The target is an Imm48 family immunity protein from Acinetobacter, or possibly one domain of it, and the binder is a nanobody (VHH) of 115 residues.

Target sequence: MTWQIEQNWDAGYDNIALLQSLISRKKLLLFKTTSKLFSEETVVEEHRILISKFTHQLFLSIGKPFEKTTELERQILASFSFGAIHAQCFLNQLPALEIHKLAIFSLTAEFKYTPQQAKDFVEHLIQVASDKELHPTTHAIIHRGIDGHRQFINSDYVNLSNNINGILTLICP

Starting nanobody: QLQLVESGGGLVQAGGSMRLSCAASRNIFFYTMGWHRQAPGKQRELVAKILDTVINYADSVKGRFTISRDNTKNTVYLQMNSLKVEDTAVYYCAAYYPPFKELYWGQGTQVTVSS

The site is mostly helical. It includes target residues E71, L72, Q75 and I76, a patch formed by D120, F121 and H124, the stretch from L134 to T138, and I171. Numbering runs sequentially along each chain, not by an antibody scheme. All structures and binding changes described here are computer predictions, not laboratory measurements.

At the start, the binder's CDR1 loop sets F29 and F30 against target L72 and its neighbours. In CDR2, D52 hydrogen-bonds to target H135 and T137. In CDR3, Y97 hydrogen-bonds to target Q75, while residues 98 to 101 cover the area around target F121 and H124. Each variant is built from the best design so far, the incumbent, and compared with it.

What does L51->V in CDR2 do?

Result: Predicted affinity increases greatly, and this variant becomes the incumbent. Leucine rests against target H135, whereas the shorter valine only grazes L134 and H135. Less contact is better here, perhaps because the smaller side chain lets the surrounding loops settle against the target.

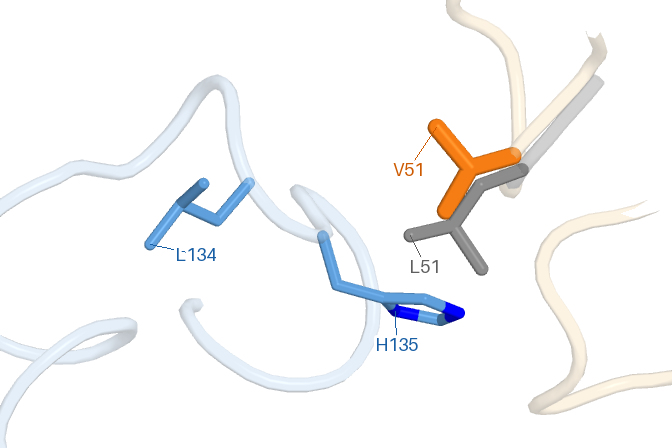
L51->V beside target L134 and H135, with the old side chain in gray, the new one in orange and target residues in blue. Here and below, any dashes link polar atoms that lie close in one sampled model; only those that persist from model to model count as bonds in the text.

What happens with P98->L and F100->N together in CDR3?

Result: The variant is predicted to bind more tightly, and both changes are carried forward. L98 lies against target H124, as the proline did. Position 100 trades an aromatic ring touching target Y113, Q117 and F121 for a small polar amide beside D120, a plausible neighbour for an acid.

The binder's CDR1 also shifts. N27 gains a hydrogen bond to target E71, and F29 now meets H135 and hydrogen-bonds to it through its own backbone, while F30 loses contact with L72, I76 and H135. The gain could come from either change or from this wider adjustment.

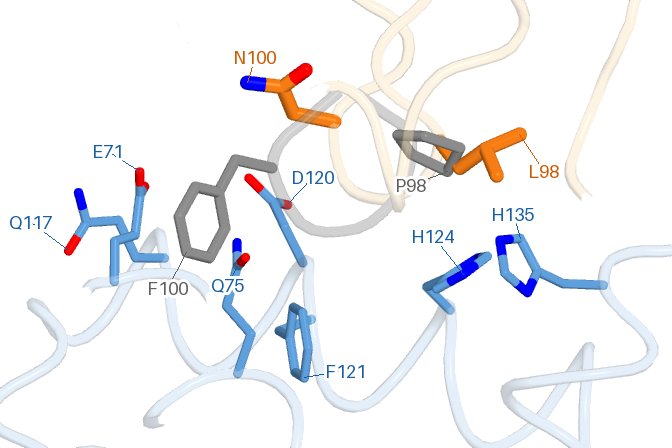
P98->L and F100->N with target E71, Q75, Q117, D120, F121, H124 and H135.

How does Y97->F fare alongside L98->P in CDR3?

Result: It underperforms in silico by a wide margin, so the incumbent stays. Binder Y97 lightly touches target Q75 and F121 in the incumbent, and L98 sits against H124. The variant has no reliable bound structure to compare. It loses a hydroxyl and restores a rigid proline, and this pair alone cannot separate the two effects.

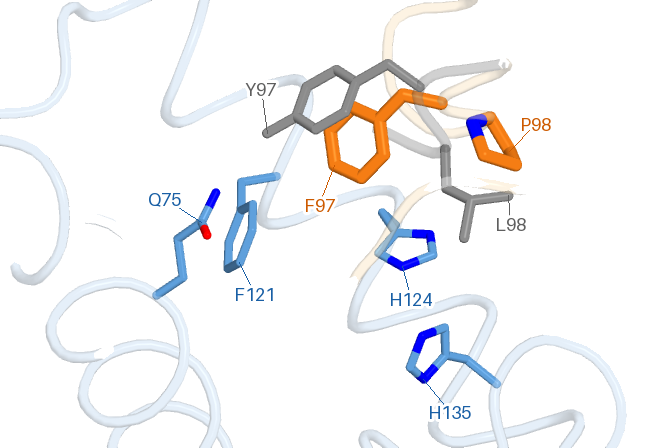
Y97->F and L98->P laid onto the earlier design's pose, with target Q75, F121, H124 and H135.

What about P99->K with N100->Y in the same loop?

Result: Predicted affinity decreases sharply, and neither change is kept. Binder P99 nestles against target D120, F121 and H124, with N100 next to D120. Lysine might seem a good partner for that acid, but the variant cannot be placed with confidence. Losing proline's hold on the loop shape, or adding a bulky tyrosine, may be responsible.

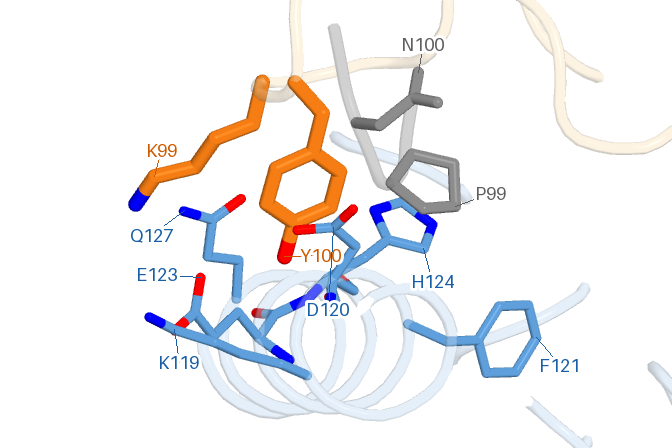
P99->K and N100->Y laid onto the earlier design's pose, with target K119, D120, F121, E123, H124 and Q127.

What is the effect of N56->S in CDR2?

Result: The change is predicted to be tolerated, leaving binding about the same, and the incumbent is retained. Neither asparagine nor serine makes a consistent contact with the target, which fits a neutral exchange of small polar residues.

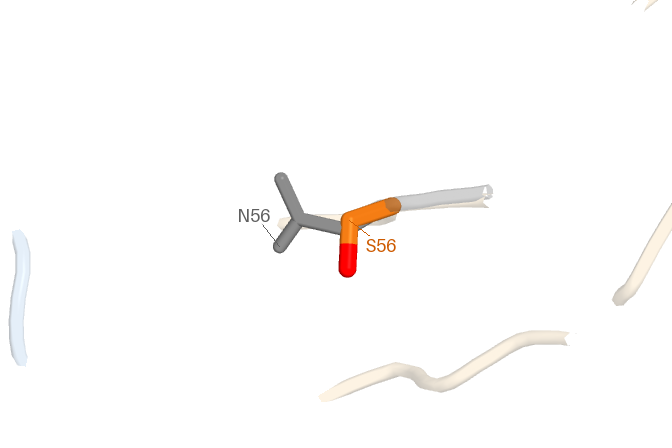
N56->S, with no target residue close enough to be drawn.

What does F29->N in CDR1 do?

Result: This variant is predicted to bind far more weakly and is set aside. Binder F29 lies among target L72, H135, T137 and I171, where leucine and isoleucine offer a hydrophobic surface for its ring. No dependable complex emerges with asparagine, which is probably too small and polar to cover that surface.

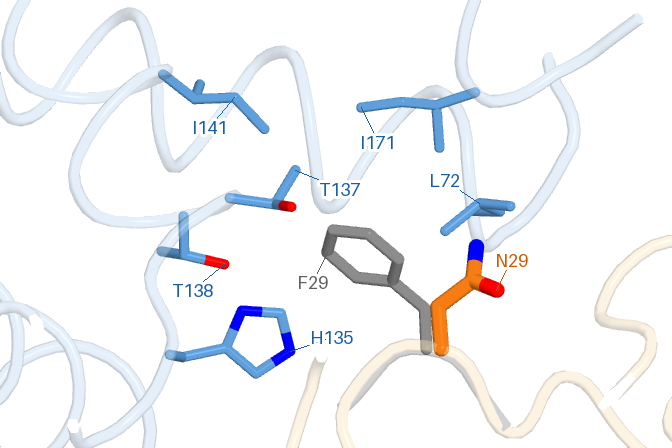
F29->N laid onto the earlier design's pose, with target L72, H135, T137, T138, I141 and I171.

And F29->S at the same position?

Result: Serine is also predicted to be very damaging, so F29 stays. The variant's placement is uncertain. Serine, like asparagine, could in principle keep the backbone hydrogen bond to target H135, so the two outcomes suggest that the ring's packing is what is missed.

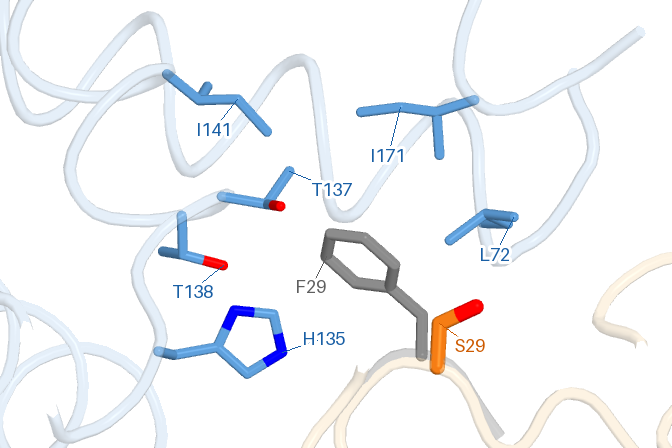
F29->S laid onto the earlier design's pose, with target L72, H135, T137, T138, I141 and I171.

How does F30->D, next door in CDR1, fare?

Result: It is expected to hurt badly and is not adopted. In the incumbent, F30 presses against target Q75, F121 and H124. Aspartate yields no trustworthy bound arrangement. It removes a ring from beside two target rings and would probably place a charge where water has limited access.

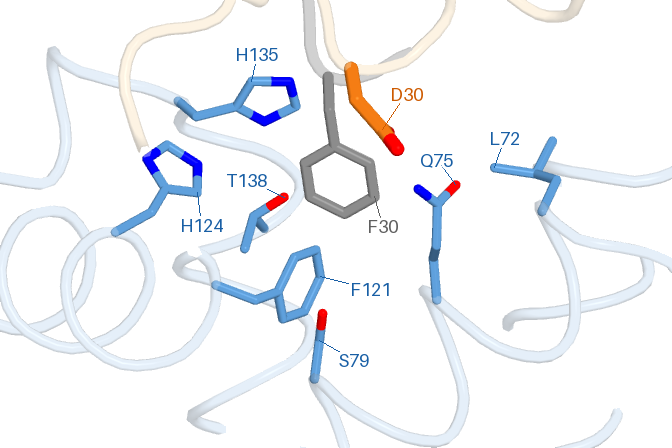
F30->D laid onto the earlier design's pose, with target L72, Q75, S79, F121, H124, H135 and T138.

What about the opposite charge, F30->R?

Result: Predicted affinity again decreases steeply, and F30 remains. Arginine is long and can stack on aromatic rings, yet no convincing complex forms in which it takes over the contacts with target F121 and H124. Since both charges do poorly, the position seems to favor an uncharged side chain of phenylalanine's shape.

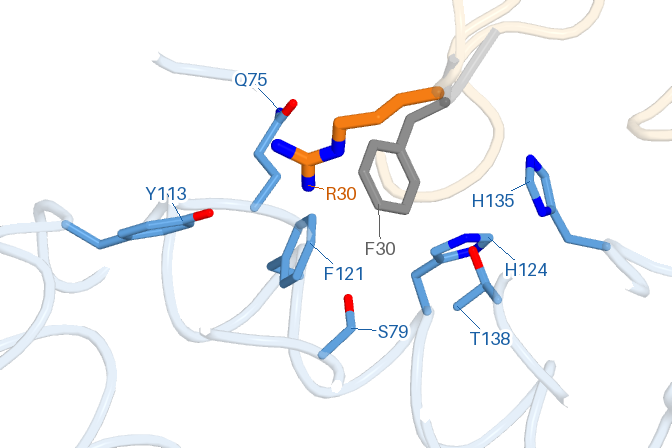
F30->R laid onto the earlier design's pose, with target Q75, S79, Y113, F121, H124, H135 and T138.

What happens with D52->L in CDR2?

Result: The variant strongly underperforms in silico and is dropped. Binder D52 fits against target H135, P136 and T137, hydrogen-bonding to both the side chain and the backbone of T137. Leucine is similarly branched, but its side chain can form neither bond. That is the likely cause, although the variant's own contacts cannot be reliably assigned.

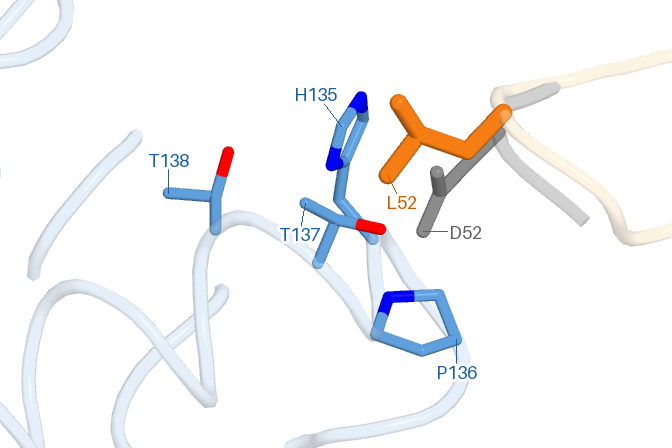
D52->L laid onto the earlier design's pose, with target H135, P136, T137 and T138.

What do Y97->N and N100->D do together in CDR3?

Result: The pair is predicted to be highly damaging, and the incumbent stands. The variant has no well-defined position on the target. Asparagine at 97 lacks tyrosine's reach toward target Q75 and F121, and aspartate at 100 would put a negative charge next to target D120. Either could account for the loss.

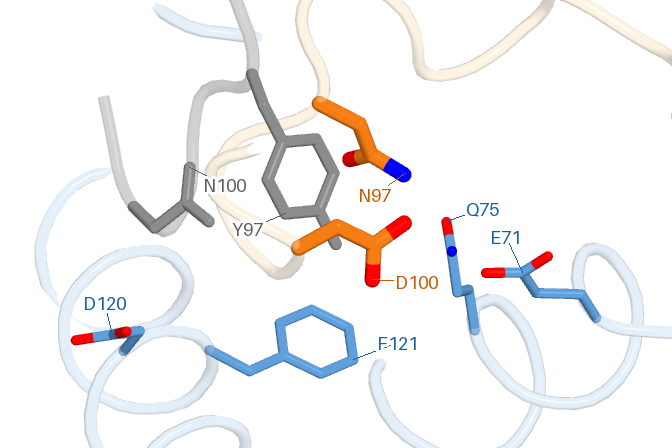
Y97->N and N100->D with target E71, Q75, D120 and F121.

What does Y97->F do on its own?

Result: The nanobody is predicted to bind much more weakly, so Y97 is kept. Removing just the hydroxyl leaves no credible bound structure, and it could be enough to explain the earlier pairing with L98->P. The incumbent's light contacts with target Q75 and F121 do not explain so large an effect. One clue is that Y97 hydrogen-bonds to target Q75 in the starting design, which phenylalanine's side chain cannot do.

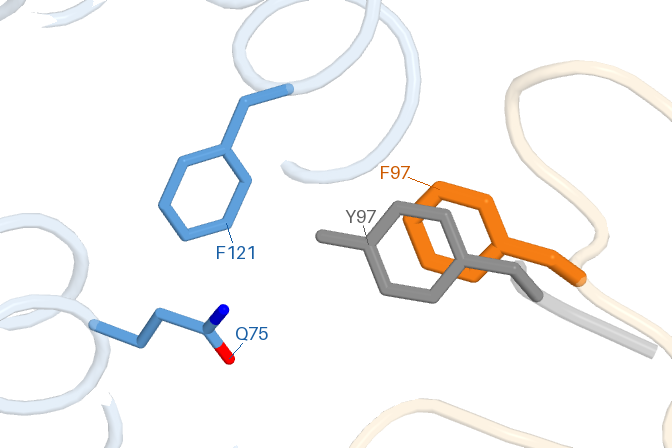
Y97->F with target Q75 and F121.

How does F29->Y in CDR1 combine with P99->I in CDR3?

Result: The combination is expected to hurt severely, and both changes are discarded. Its binding geometry is unresolved. Tyrosine keeps the ring at 29 but adds a hydroxyl near hydrophobic target L72 and I171, while isoleucine frees the backbone where proline meets target D120, F121 and H124. Neither change can be blamed individually.

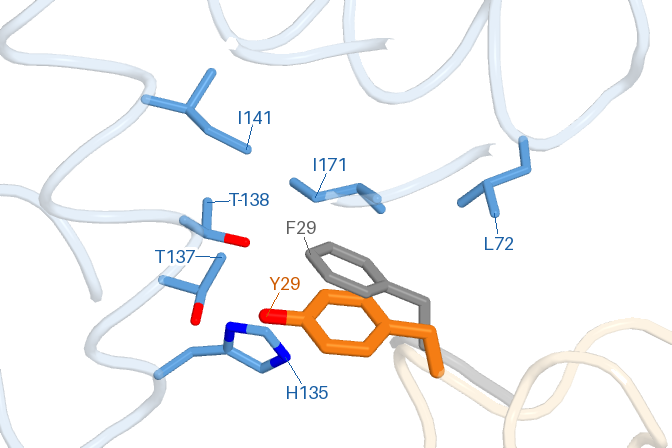
F29->Y laid onto the earlier design's pose, with target L72, H135, T137, T138, I141 and I171.

What about P99->L with N100->W in CDR3?

Result: There is a large decrease in predicted affinity, and the incumbent is unchanged. Two larger hydrophobic residues replace the compact pair beside target D120, and the variant finds no clear place on the target. All the variants replacing P99 do poorly, which hints that the proline matters, but each also carries a second change.

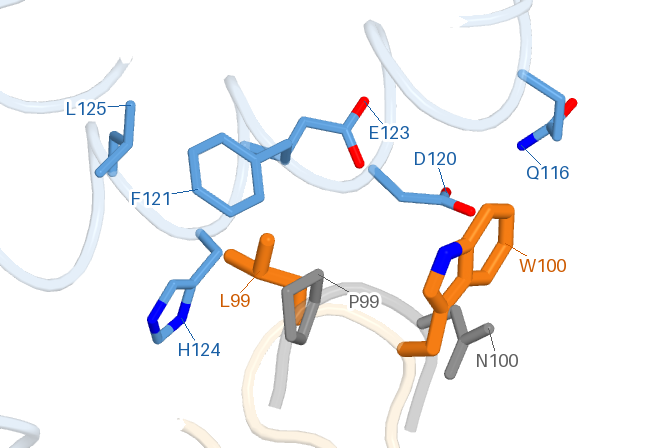
P99->L and N100->W laid onto the earlier design's pose, with target Q116, D120, F121, E123, H124 and L125.

What happens when V51->T in CDR2 accompanies N100->H in CDR3?

Result: This variant underperforms heavily in silico and is not carried forward. Threonine adds polarity where binder V51 brushes target L134 and H135, and histidine puts a ring where N100 meets target D120. Both changes are modest, and without a reliable structure of the variant, the contacts do not explain the size of the loss.

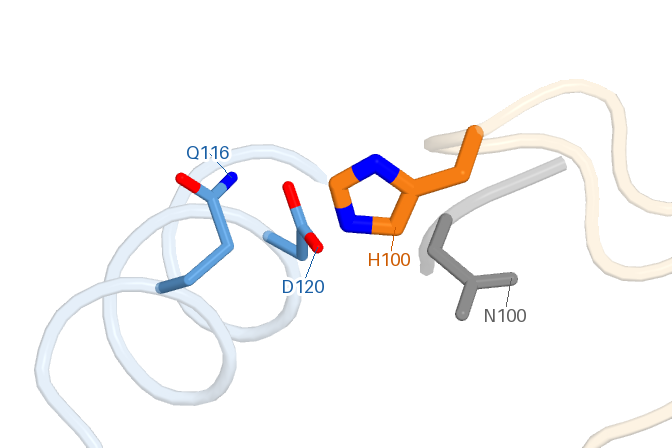
N100->H laid onto the earlier design's pose, with target Q116 and D120.

How do R26->K in CDR1 and V54->T in CDR2 fare together?

Result: The variant outperforms the incumbent in silico and replaces it. Binder R26 forms a salt bridge with target E71, whereas K26 only skims that residue, and binder N27 loses its hydrogen bond to it. V54 rests on target P136, while T54 has no lasting contact. These lost contacts do not explain the gain. Threonine may suit a position left facing water, but neither change is tested alone.

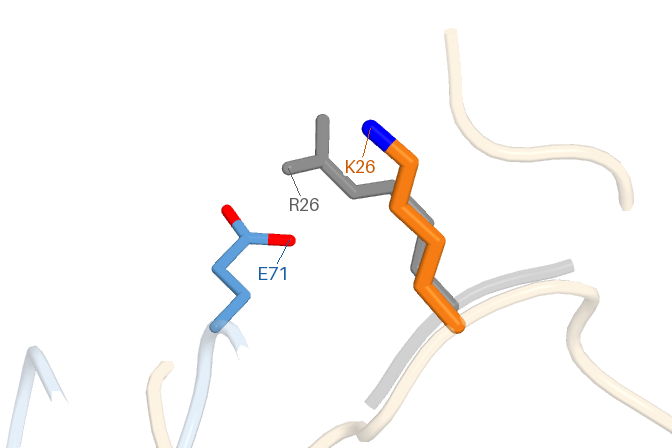
R26->K with target E71.

This last variant is the best design overall. It carries R26->K, L51->V, V54->T, P98->L and F100->N, is predicted to bind far more tightly than the starting nanobody, and has a confidently modelled interface.

Final nanobody: QLQLVESGGGLVQAGGSMRLSCAASKNIFFYTMGWHRQAPGKQRELVAKIVDTTINYADSVKGRFTISRDNTKNTVYLQMNSLKVEDTAVYYCAAYYLPNKELYWGQGTQVTVSS

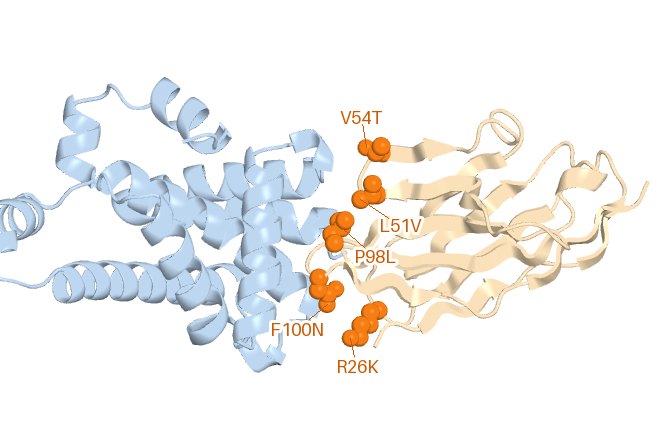
The whole final complex, with the target in pale blue, the binder in pale orange and the side chains that differ from the start as orange spheres.

Against this target, the predictions favor two phenylalanines in CDR1. In the final design, binder F29 covers target L72, I76, H135, T137 and I171, and binder F30 meets target Q75 and F121. They also favor specific polar partners: aspartate at binder position 52 to hydrogen-bond with target T137, and tyrosine at 97, which in the final design again hydrogen-bonds to target Q75.

Along target D120, F121 and H124, the favored CDR3 run is hydrophobic L98, rigid P99 and small, neutral N100, although the evidence for each comes from paired changes. At binder position 51, valine is strongly preferred to leucine despite making less contact. K26 and T54 are favored as a pair, so a salt bridge to target E71 appears dispensable, and position 56 accepts asparagine or serine.

The predictions argue against small polar residues at binder position 29, either charge at 30, a hydrophobic replacement at 52 and loss of the hydroxyl at 97. More tentatively, they discourage replacing P99 or putting a bulky or acidic side chain at 100.